# Mutating a nanobody against a glutaredoxin domain

The target is a eukaryotic glutaredoxin domain-containing protein: MASGSQGINISEMIDNLINNNKVMVFSKSYCPYCLNAKDLLDELNIPFRTIELDQDPLGYLIQDTLSKMTGQWTVPNIFINGRSIGGCDDLNILHTKGQLEEILAE

The starting nanobody, numbered sequentially along its chain, is: QVQLQESGGGLEQPGGSLRLSCATSGVTGSNYALGWYRQAPGKQRELVATFIGPGRIKYADFVEGRFTISRDNAKNTVYLQMNGLRPEDTAVYYCHAFVGTDTGKRQEDYWGQGTQVTVSS

In silico complex, binder last:
Amino acid sequence: MASGSQGINISEMIDNLINNNKVMVFSKSYCPYCLNAKDLLDELNIPFRTIELDQDPLGYLIQDTLSKMTGQWTVPNIFINGRSIGGCDDLNILHTKGQLEEILAE
Amino acid sequence: QVQLQESGGGLEQPGGSLRLSCATSGVTGSNYALGWYRQAPGKQRELVATFIGPGRIKYADFVEGRFTISRDNAKNTVYLQMNGLRPEDTAVYYCHAFVGTDTGKRQEDYWGQGTQVTVSS
């Protein structure tokens, strides 16, 4: 019998978060870019889920795993409909180009 | 290069006051956080109060209006006025700065050495 892994699987936890939430924002509570991204989503009345990595005991492991999955260490790290969008600048670009509504409708 | 130097910690009685200071250097631009965290023995470091860019201040819920963050830009100093101190406020208080950009891989957190605040029971 092959031995199985036991304990917390960070990749699986991240996958559950991004697939169970239309908009998922990995954030730090003091990050100005994170707040700007959340402010934009709030202004547009777009619901989102967030985890504040600086306040989560697993925050570093989550951030490290996200970096391996996406190539992005920085926050905010944003997913919409399971799709990696990038950070605050990327979100603003999608909004400015009128493409954000299309991604949300997918 | 960011440098942060705290002072002003000490021993106080419940209900007392302390003023913490953090001399800063190398924190420039408009996209930053600058403020205070604390860490009690055996606990995770937690936010107390911070400036977030030019127009926003965030306080932790446990502050309950007892602490006030302020700054003197001419002296490059950020302050934490702590009133109504309680034994549960006992911790090492750290000055914290966050700087960097949204793009690329350049975001950095900087921490001071910490200053001990002890509130007797």

All structures and outcomes here are a model's predictions, plausible but never measured.

1. How does K105H, in the binder's CDR3, affect recognition of the target? Predicted recognition looks essentially the same. The lysine only grazes target G71 and T74, and the histidine grazes just T74, so there seems little to lose. The starting design remains the parent, the best so far and the base for the next mutation.

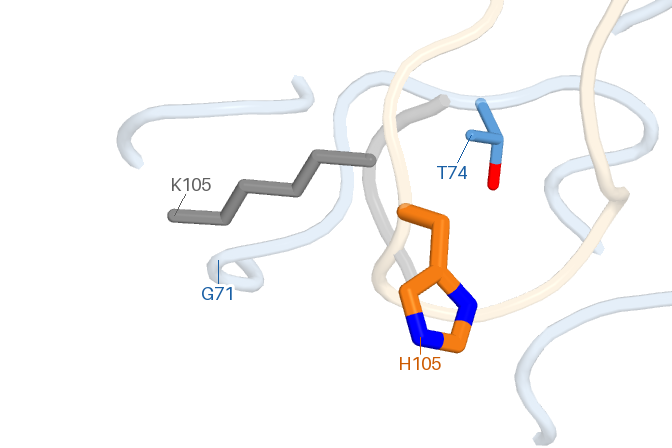
K105H near target G71 and T74, with the old side chain gray, the new one orange and target residues blue, as in all the close-ups. Here and below, any dashes link polar atoms that lie close in one sampled model; a bond that most other predictions lack is treated as absent in the text.

2. Does the T101E candidate outperform the parent at binding? Yes, it is predicted to, and it becomes the new parent. Threonine and glutamate both merely brush target Y33 and T74 from CDR3. Nearby, binder T103 gains packing against target Q72, while binder D102 loses its packing against target G87. The glutamate may help by adjusting the loop, but its own contacts don't explain the gain.

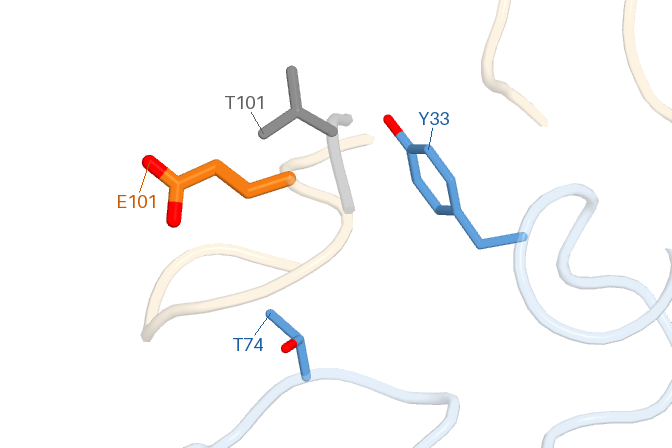
T101E beside target Y33 and T74.

3. Is the effect of K105R on affinity positive, negative or null? Negative, the model predicts, so the parent stays. Arginine keeps the positive charge and the faint contact with target T74, but binder T103 no longer rests against target Q72. The larger charged group may disturb the neighboring stretch of CDR3.

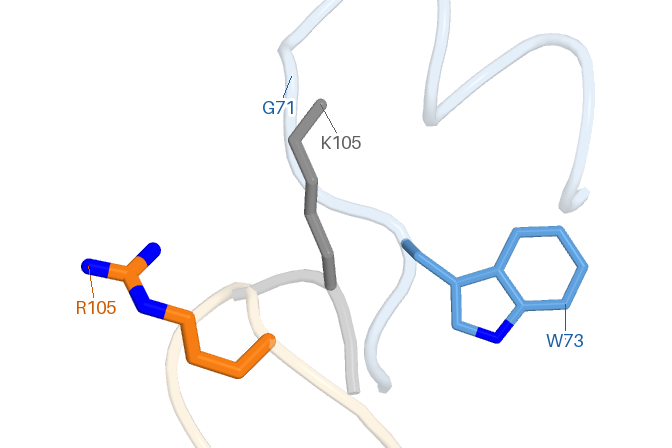
K105R with target G71 and W73.

4. Does T103S+D109E hurt binding? No, predicted binding is essentially unchanged, and the parent is kept. Both mutations are in CDR3. The threonine lies against target Q72 and hydrogen-bonds to the target's G87 backbone, whereas serine bonds to target Q72 and D90. Binder D109 forms a salt bridge with target K28 and both packs against and hydrogen-bonds to target Y30; the longer glutamate only skims Y30. The pose shifts, with the binder's framework residues Y37 and R45 making new contacts to target Y30. Gains may offset losses, but the two mutations can't be judged separately.

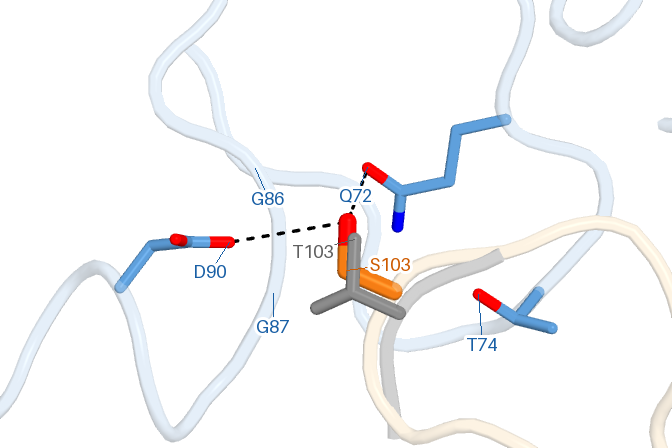
T103S among target Q72, T74, G86, G87 and D90.

5. What does K58N do to recognition? In the model, it stays about the same. This CDR2 lysine has only a glancing contact with target S29, and asparagine makes no consistent contact, suggesting that the position contributes little in this pose. The mutation is not carried forward.

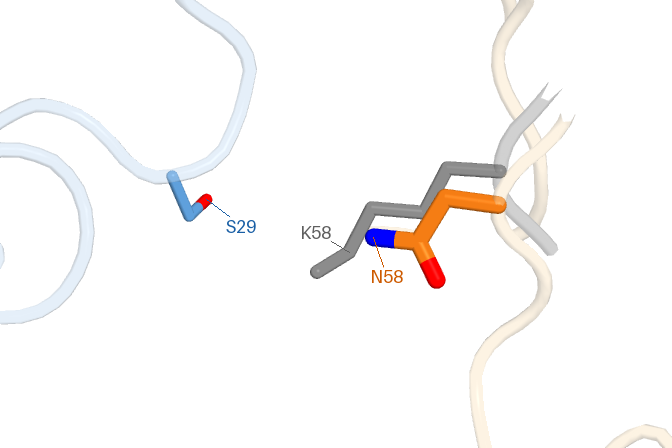
K58N near target S29.

6. Does Y32W+F98L bind better than the parent? No, it is predicted to do far worse and is dropped. In the parent, binder Y32 in CDR1 just brushes target P32, while binder F98 in CDR3 sits against target Y30, C31 and P32. The candidate has no reliable pose, so its contacts can't be read. Losing the phenylalanine's broad ring is a plausible cause, though the bulky tryptophan could also be responsible.

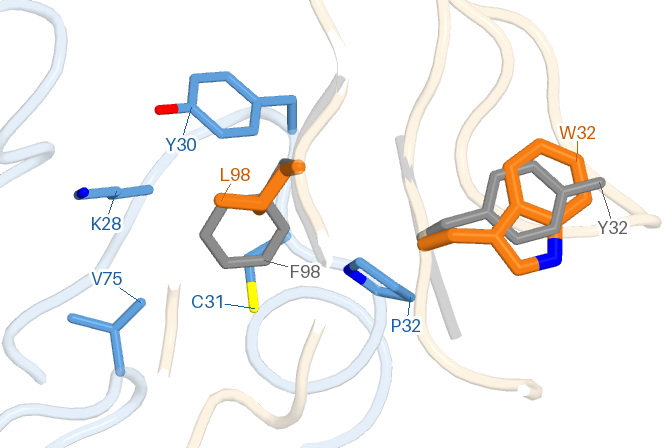
Y32W+F98L laid onto the parent's pose, with target K28, Y30, C31, P32 and V75.

7. Which way does F98V move affinity? Sharply down, by prediction, so the parent stands. The short, branched valine lies against target P32 and Y33, giving up Y30 and C31. Binder A33 and I52 also lose their packing against target Y30, and new contacts elsewhere don't compensate. With no second mutation involved, this suggests that F98 helps seat the target's Y30 loop against the binder.

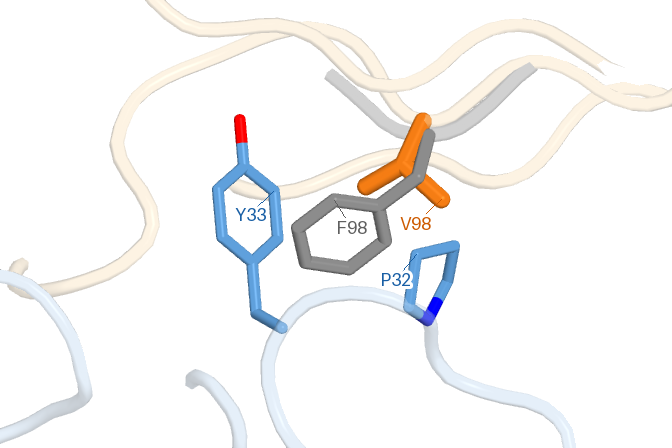
F98V with target P32 and Y33, the old binder laid onto the new pose.

8. Does G53N+T103I weaken binding? No, it is predicted to help, and this candidate becomes the parent. In CDR2, the glycine has no consistent target contact, while asparagine lightly touches target P32. In CDR3, isoleucine trades the threonine's contacts with target Q72 and G87 for packing against target D89, at the start of a helix. Either new contact could matter, and neither mutation can take the credit alone.

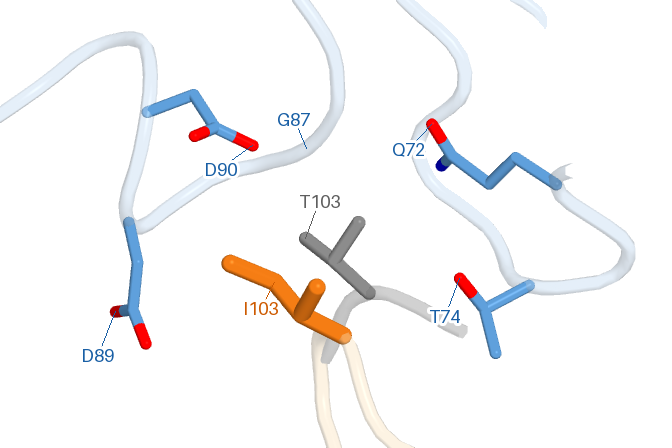
T103I among target Q72, T74, G87, D89 and D90.

9. How well does the binder recognize the target with I52W? Predicted recognition suffers, and isoleucine is kept. From CDR2, it fits against target Y30, P32 and L35, a largely nonpolar patch. Tryptophan meets target P32 and Y33 instead. Binder K58 gains a salt bridge to target D39, but binder N31 and A33 lose their packing against target Y33 and Y30, respectively. The large ring probably cannot fit without rearranging its surroundings.

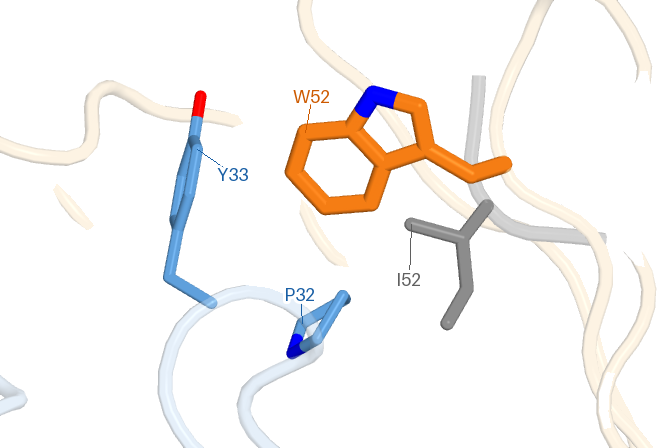
I52W with target P32 and Y33, the old binder laid onto the new pose.

10. Can F98H outperform the parent? No, it falls far short in the prediction and is discarded. Histidine is aromatic, but smaller and more polar than phenylalanine. It loses target Y30 and only skims C31 and P32, and binder R56 loses a hydrogen bond to target N36. A flat ring alone appears insufficient here.

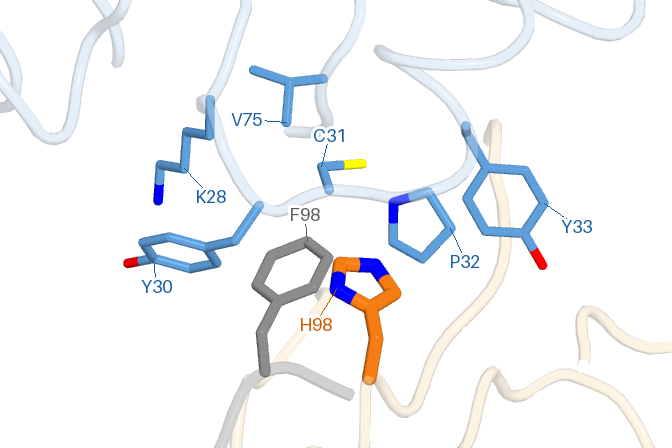
F98H with target K28, Y30, C31, P32, Y33 and V75.

11. Is G100S positive, negative or neutral for affinity? Strongly negative, in the model, so glycine stays. This CDR3 glycine makes a backbone hydrogen bond with target Y33. Serine presses against the tyrosine without that bond, and binder D102 loses its own packing against the same residue. Even a small side chain may prevent the close approach or backbone shape that glycine allows.

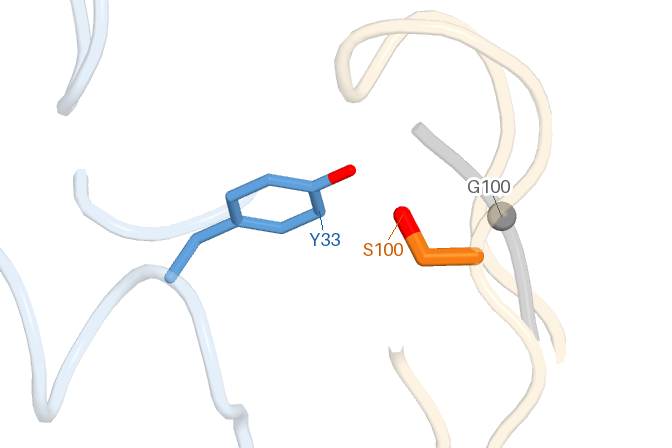
G100S beside target Y33.

12. Does R106K hurt binding? No, predicted binding hardly changes, and the parent is retained. This CDR3 arginine only grazes target T74, and lysine makes no lasting contact. Binder Q44 also loses its packing against target P57, at no evident cost. Swapping one positive side chain for another seems to matter little at this edge of the interface.

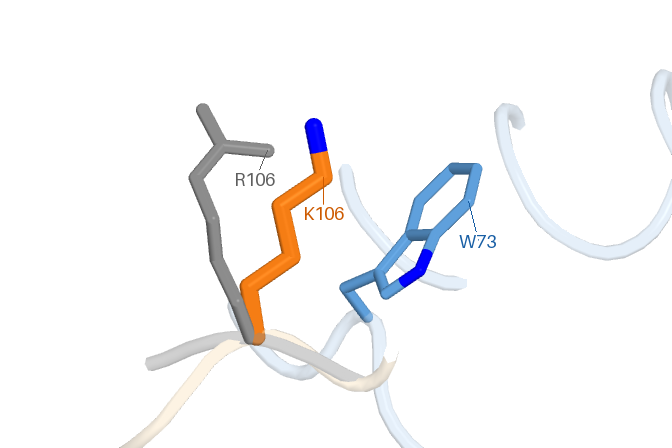
R106K near target W73.

13. What is the effect of I103N on recognition? Predicted recognition improves, making this candidate the parent. The isoleucine's packing against target D89 gives way to a backbone hydrogen bond with target T74 and a hydrogen bond to target D90. A small polar side chain plausibly suits these polar, acidic surroundings better, although the change in size or shape could matter as much as the bonds.

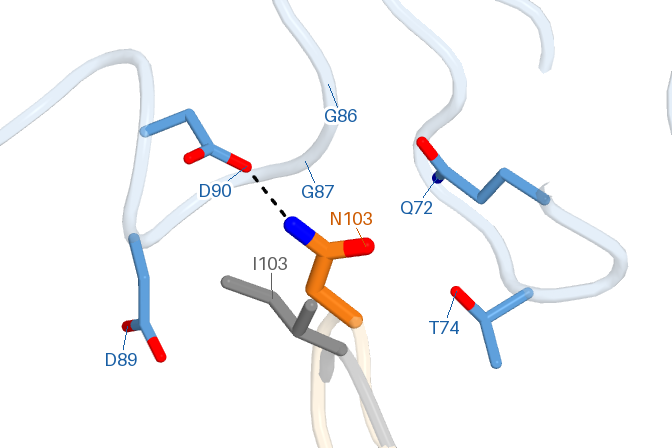
I103N among target Q72, T74, G86, G87, D89 and D90.

14. Does the F98M candidate beat the parent at binding? No, it is predicted to be far weaker and is set aside. Methionine is hydrophobic but flexible, and it settles against target C31, P32 and Y33 while missing Y30. The pose shifts, and as with valine, binder A33 and I52 lose their packing against target Y30. Hydrophobicity apparently cannot replace the ring's shape.

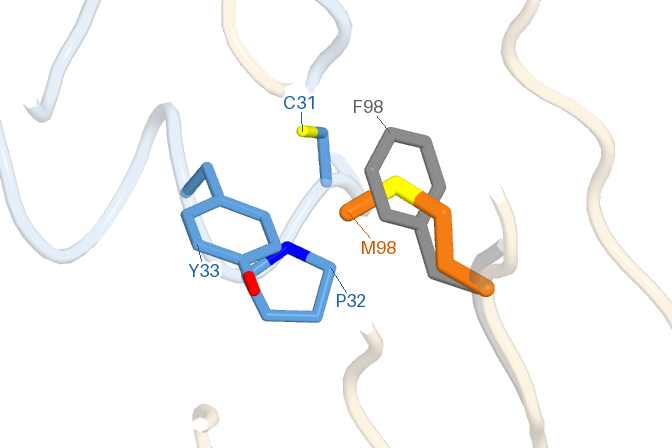
F98M with target C31, P32 and Y33, the old binder laid onto the new pose.

15. Does Q107L raise affinity, lower it or leave it alone? It lowers predicted affinity greatly, so glutamine stays. In the parent, this CDR3 residue rests against target T74 and hydrogen-bonds to the backbone of target V75. Leucine's side chain cannot make such a bond. The model finds no dependable pose for the candidate, so the loss of a polar anchor is a likely explanation that the contacts can't confirm.

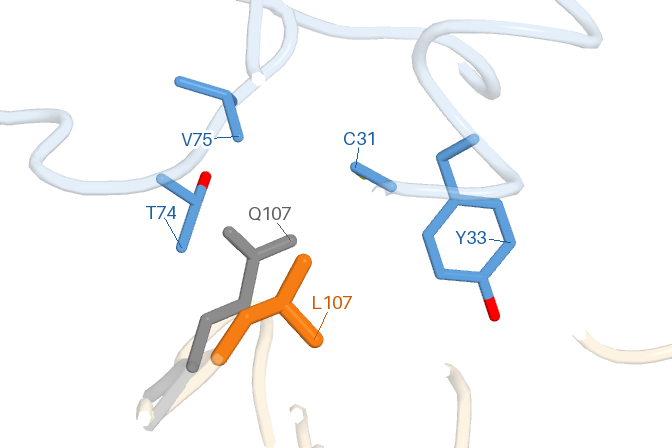
Q107L with target C31, Y33, T74 and V75.

16. Does R56I harm binding? Yes, it badly hurts predicted binding and is not kept. From CDR2, arginine reaches along a target helix, lying against L35, hydrogen-bonding to N36 and forming a salt bridge with D39. Isoleucine retains only a slight touch on target L35. It lacks both the reach and the charge, which probably accounts for the loss.

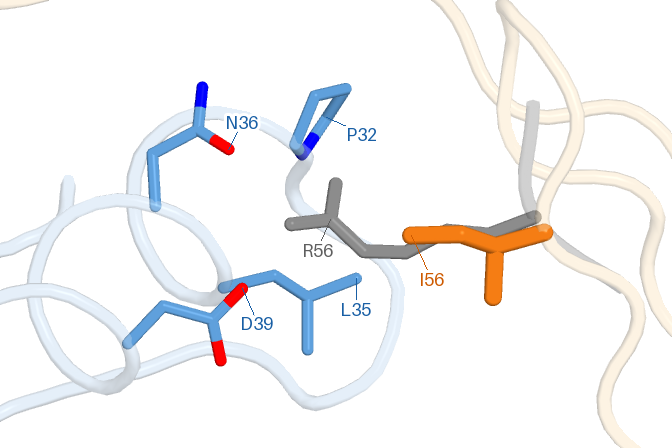
R56I with target P32, L35, N36 and D39.

17. How does recognition fare with G100M? It suffers heavily in the prediction, and the parent is unchanged. Methionine lies against target Y33 and T74, but the glycine's backbone hydrogen bond to target Y33 is gone and the binder adopts a different pose. Together with the serine result, this suggests that the position has little tolerance for a side chain, whether polar or nonpolar.

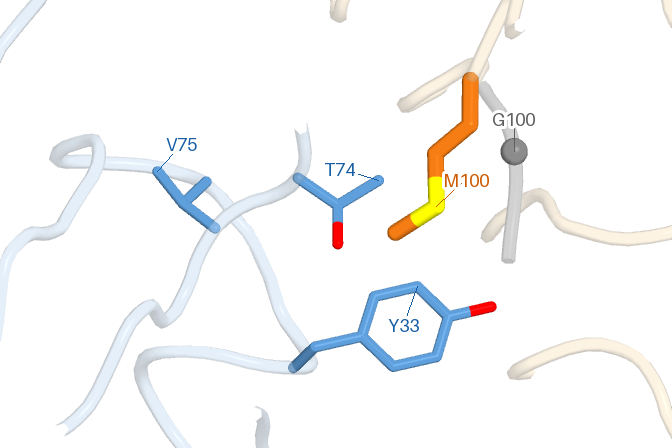
G100M with target Y33, T74 and V75.

18. Does F98Y improve on the parent's binding? No, it is predicted to be much worse, so phenylalanine remains. Tyrosine adds only a hydroxyl and still sits against target C31 and P32, yet it loses target Y30. The site may have no room for that polar tip. Every replacement at binder position 98 that yields a readable pose gives up this same contact.

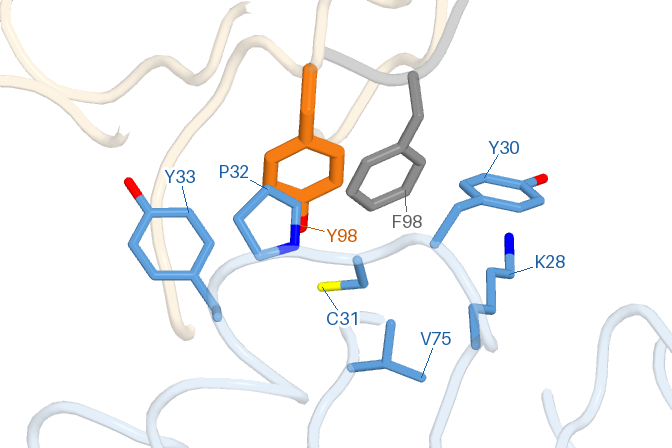
F98Y with target K28, Y30, C31, P32, Y33 and V75.

19. Is the effect of N103V on affinity positive, negative or null? Null, as predicted, so asparagine is kept. Valine exchanges the hydrogen bonds with target T74 and D90 for packing against target Q72 and G87. Meanwhile, binder D102 and Q107 gain backbone hydrogen bonds with target T74 and W73, respectively, which may compensate. Polarity is therefore not essential at this position; both asparagine and valine are smaller than isoleucine, which may be what counts.

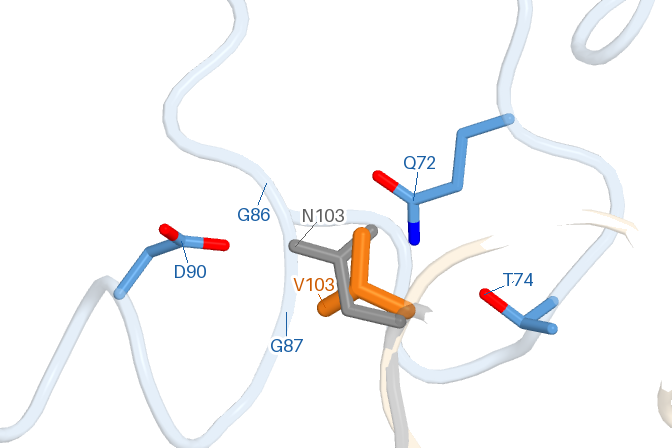
N103V among target Q72, T74, G86, G87 and D90.

The best design overall is candidate 13, which carries G53N+T101E+T103N relative to the start. It is predicted to bind far better than the starting nanobody, though the model is only moderately confident in its interface.

Its sequence is: QVQLQESGGGLEQPGGSLRLSCATSGVTGSNYALGWYRQAPGKQRELVATFINPGRIKYADFVEGRFTISRDNAKNTVYLQMNGLRPEDTAVYYCHAFVGEDNGKRQEDYWGQGTQVTVSS

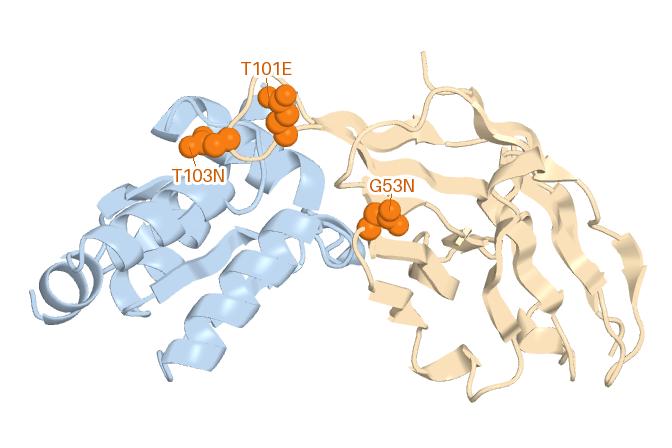
The whole final complex, with the target pale blue, the binder pale orange and the side chains that differ from the start as orange spheres.

So what does this target want from a binder? The predictions favor a close fit around target Y30, C31 and P32. Phenylalanine at binder position 98 is central, with smaller, more flexible and more polar replacements all faring much worse. Beside it, binder position 52 does better with a compact isoleucine than a bulky tryptophan. Binder A33, Y37, H96 and D109 also surround target Y30, although none is tested alone.

Around that core, the predictions favor glycine at binder position 100 for its backbone bond with target Y33, a long, positive arginine at 56 for target N36 and D39, and glutamine at 107 for the backbone of target V75. Adding a side chain at 100, or putting an aliphatic one at 56 or 107, is best avoided. Binder D102 bonds to the backbone of target C88 and D89 despite the nearby like charge, but its importance is untested.

The predicted gains come from the edges: glutamate at binder position 101, a modestly sized asparagine or valine at 103, and possibly asparagine at 53. Binder positions 58, 105 and 106 offer no gain with the mutations tried, and arginine at 105 is one to avoid.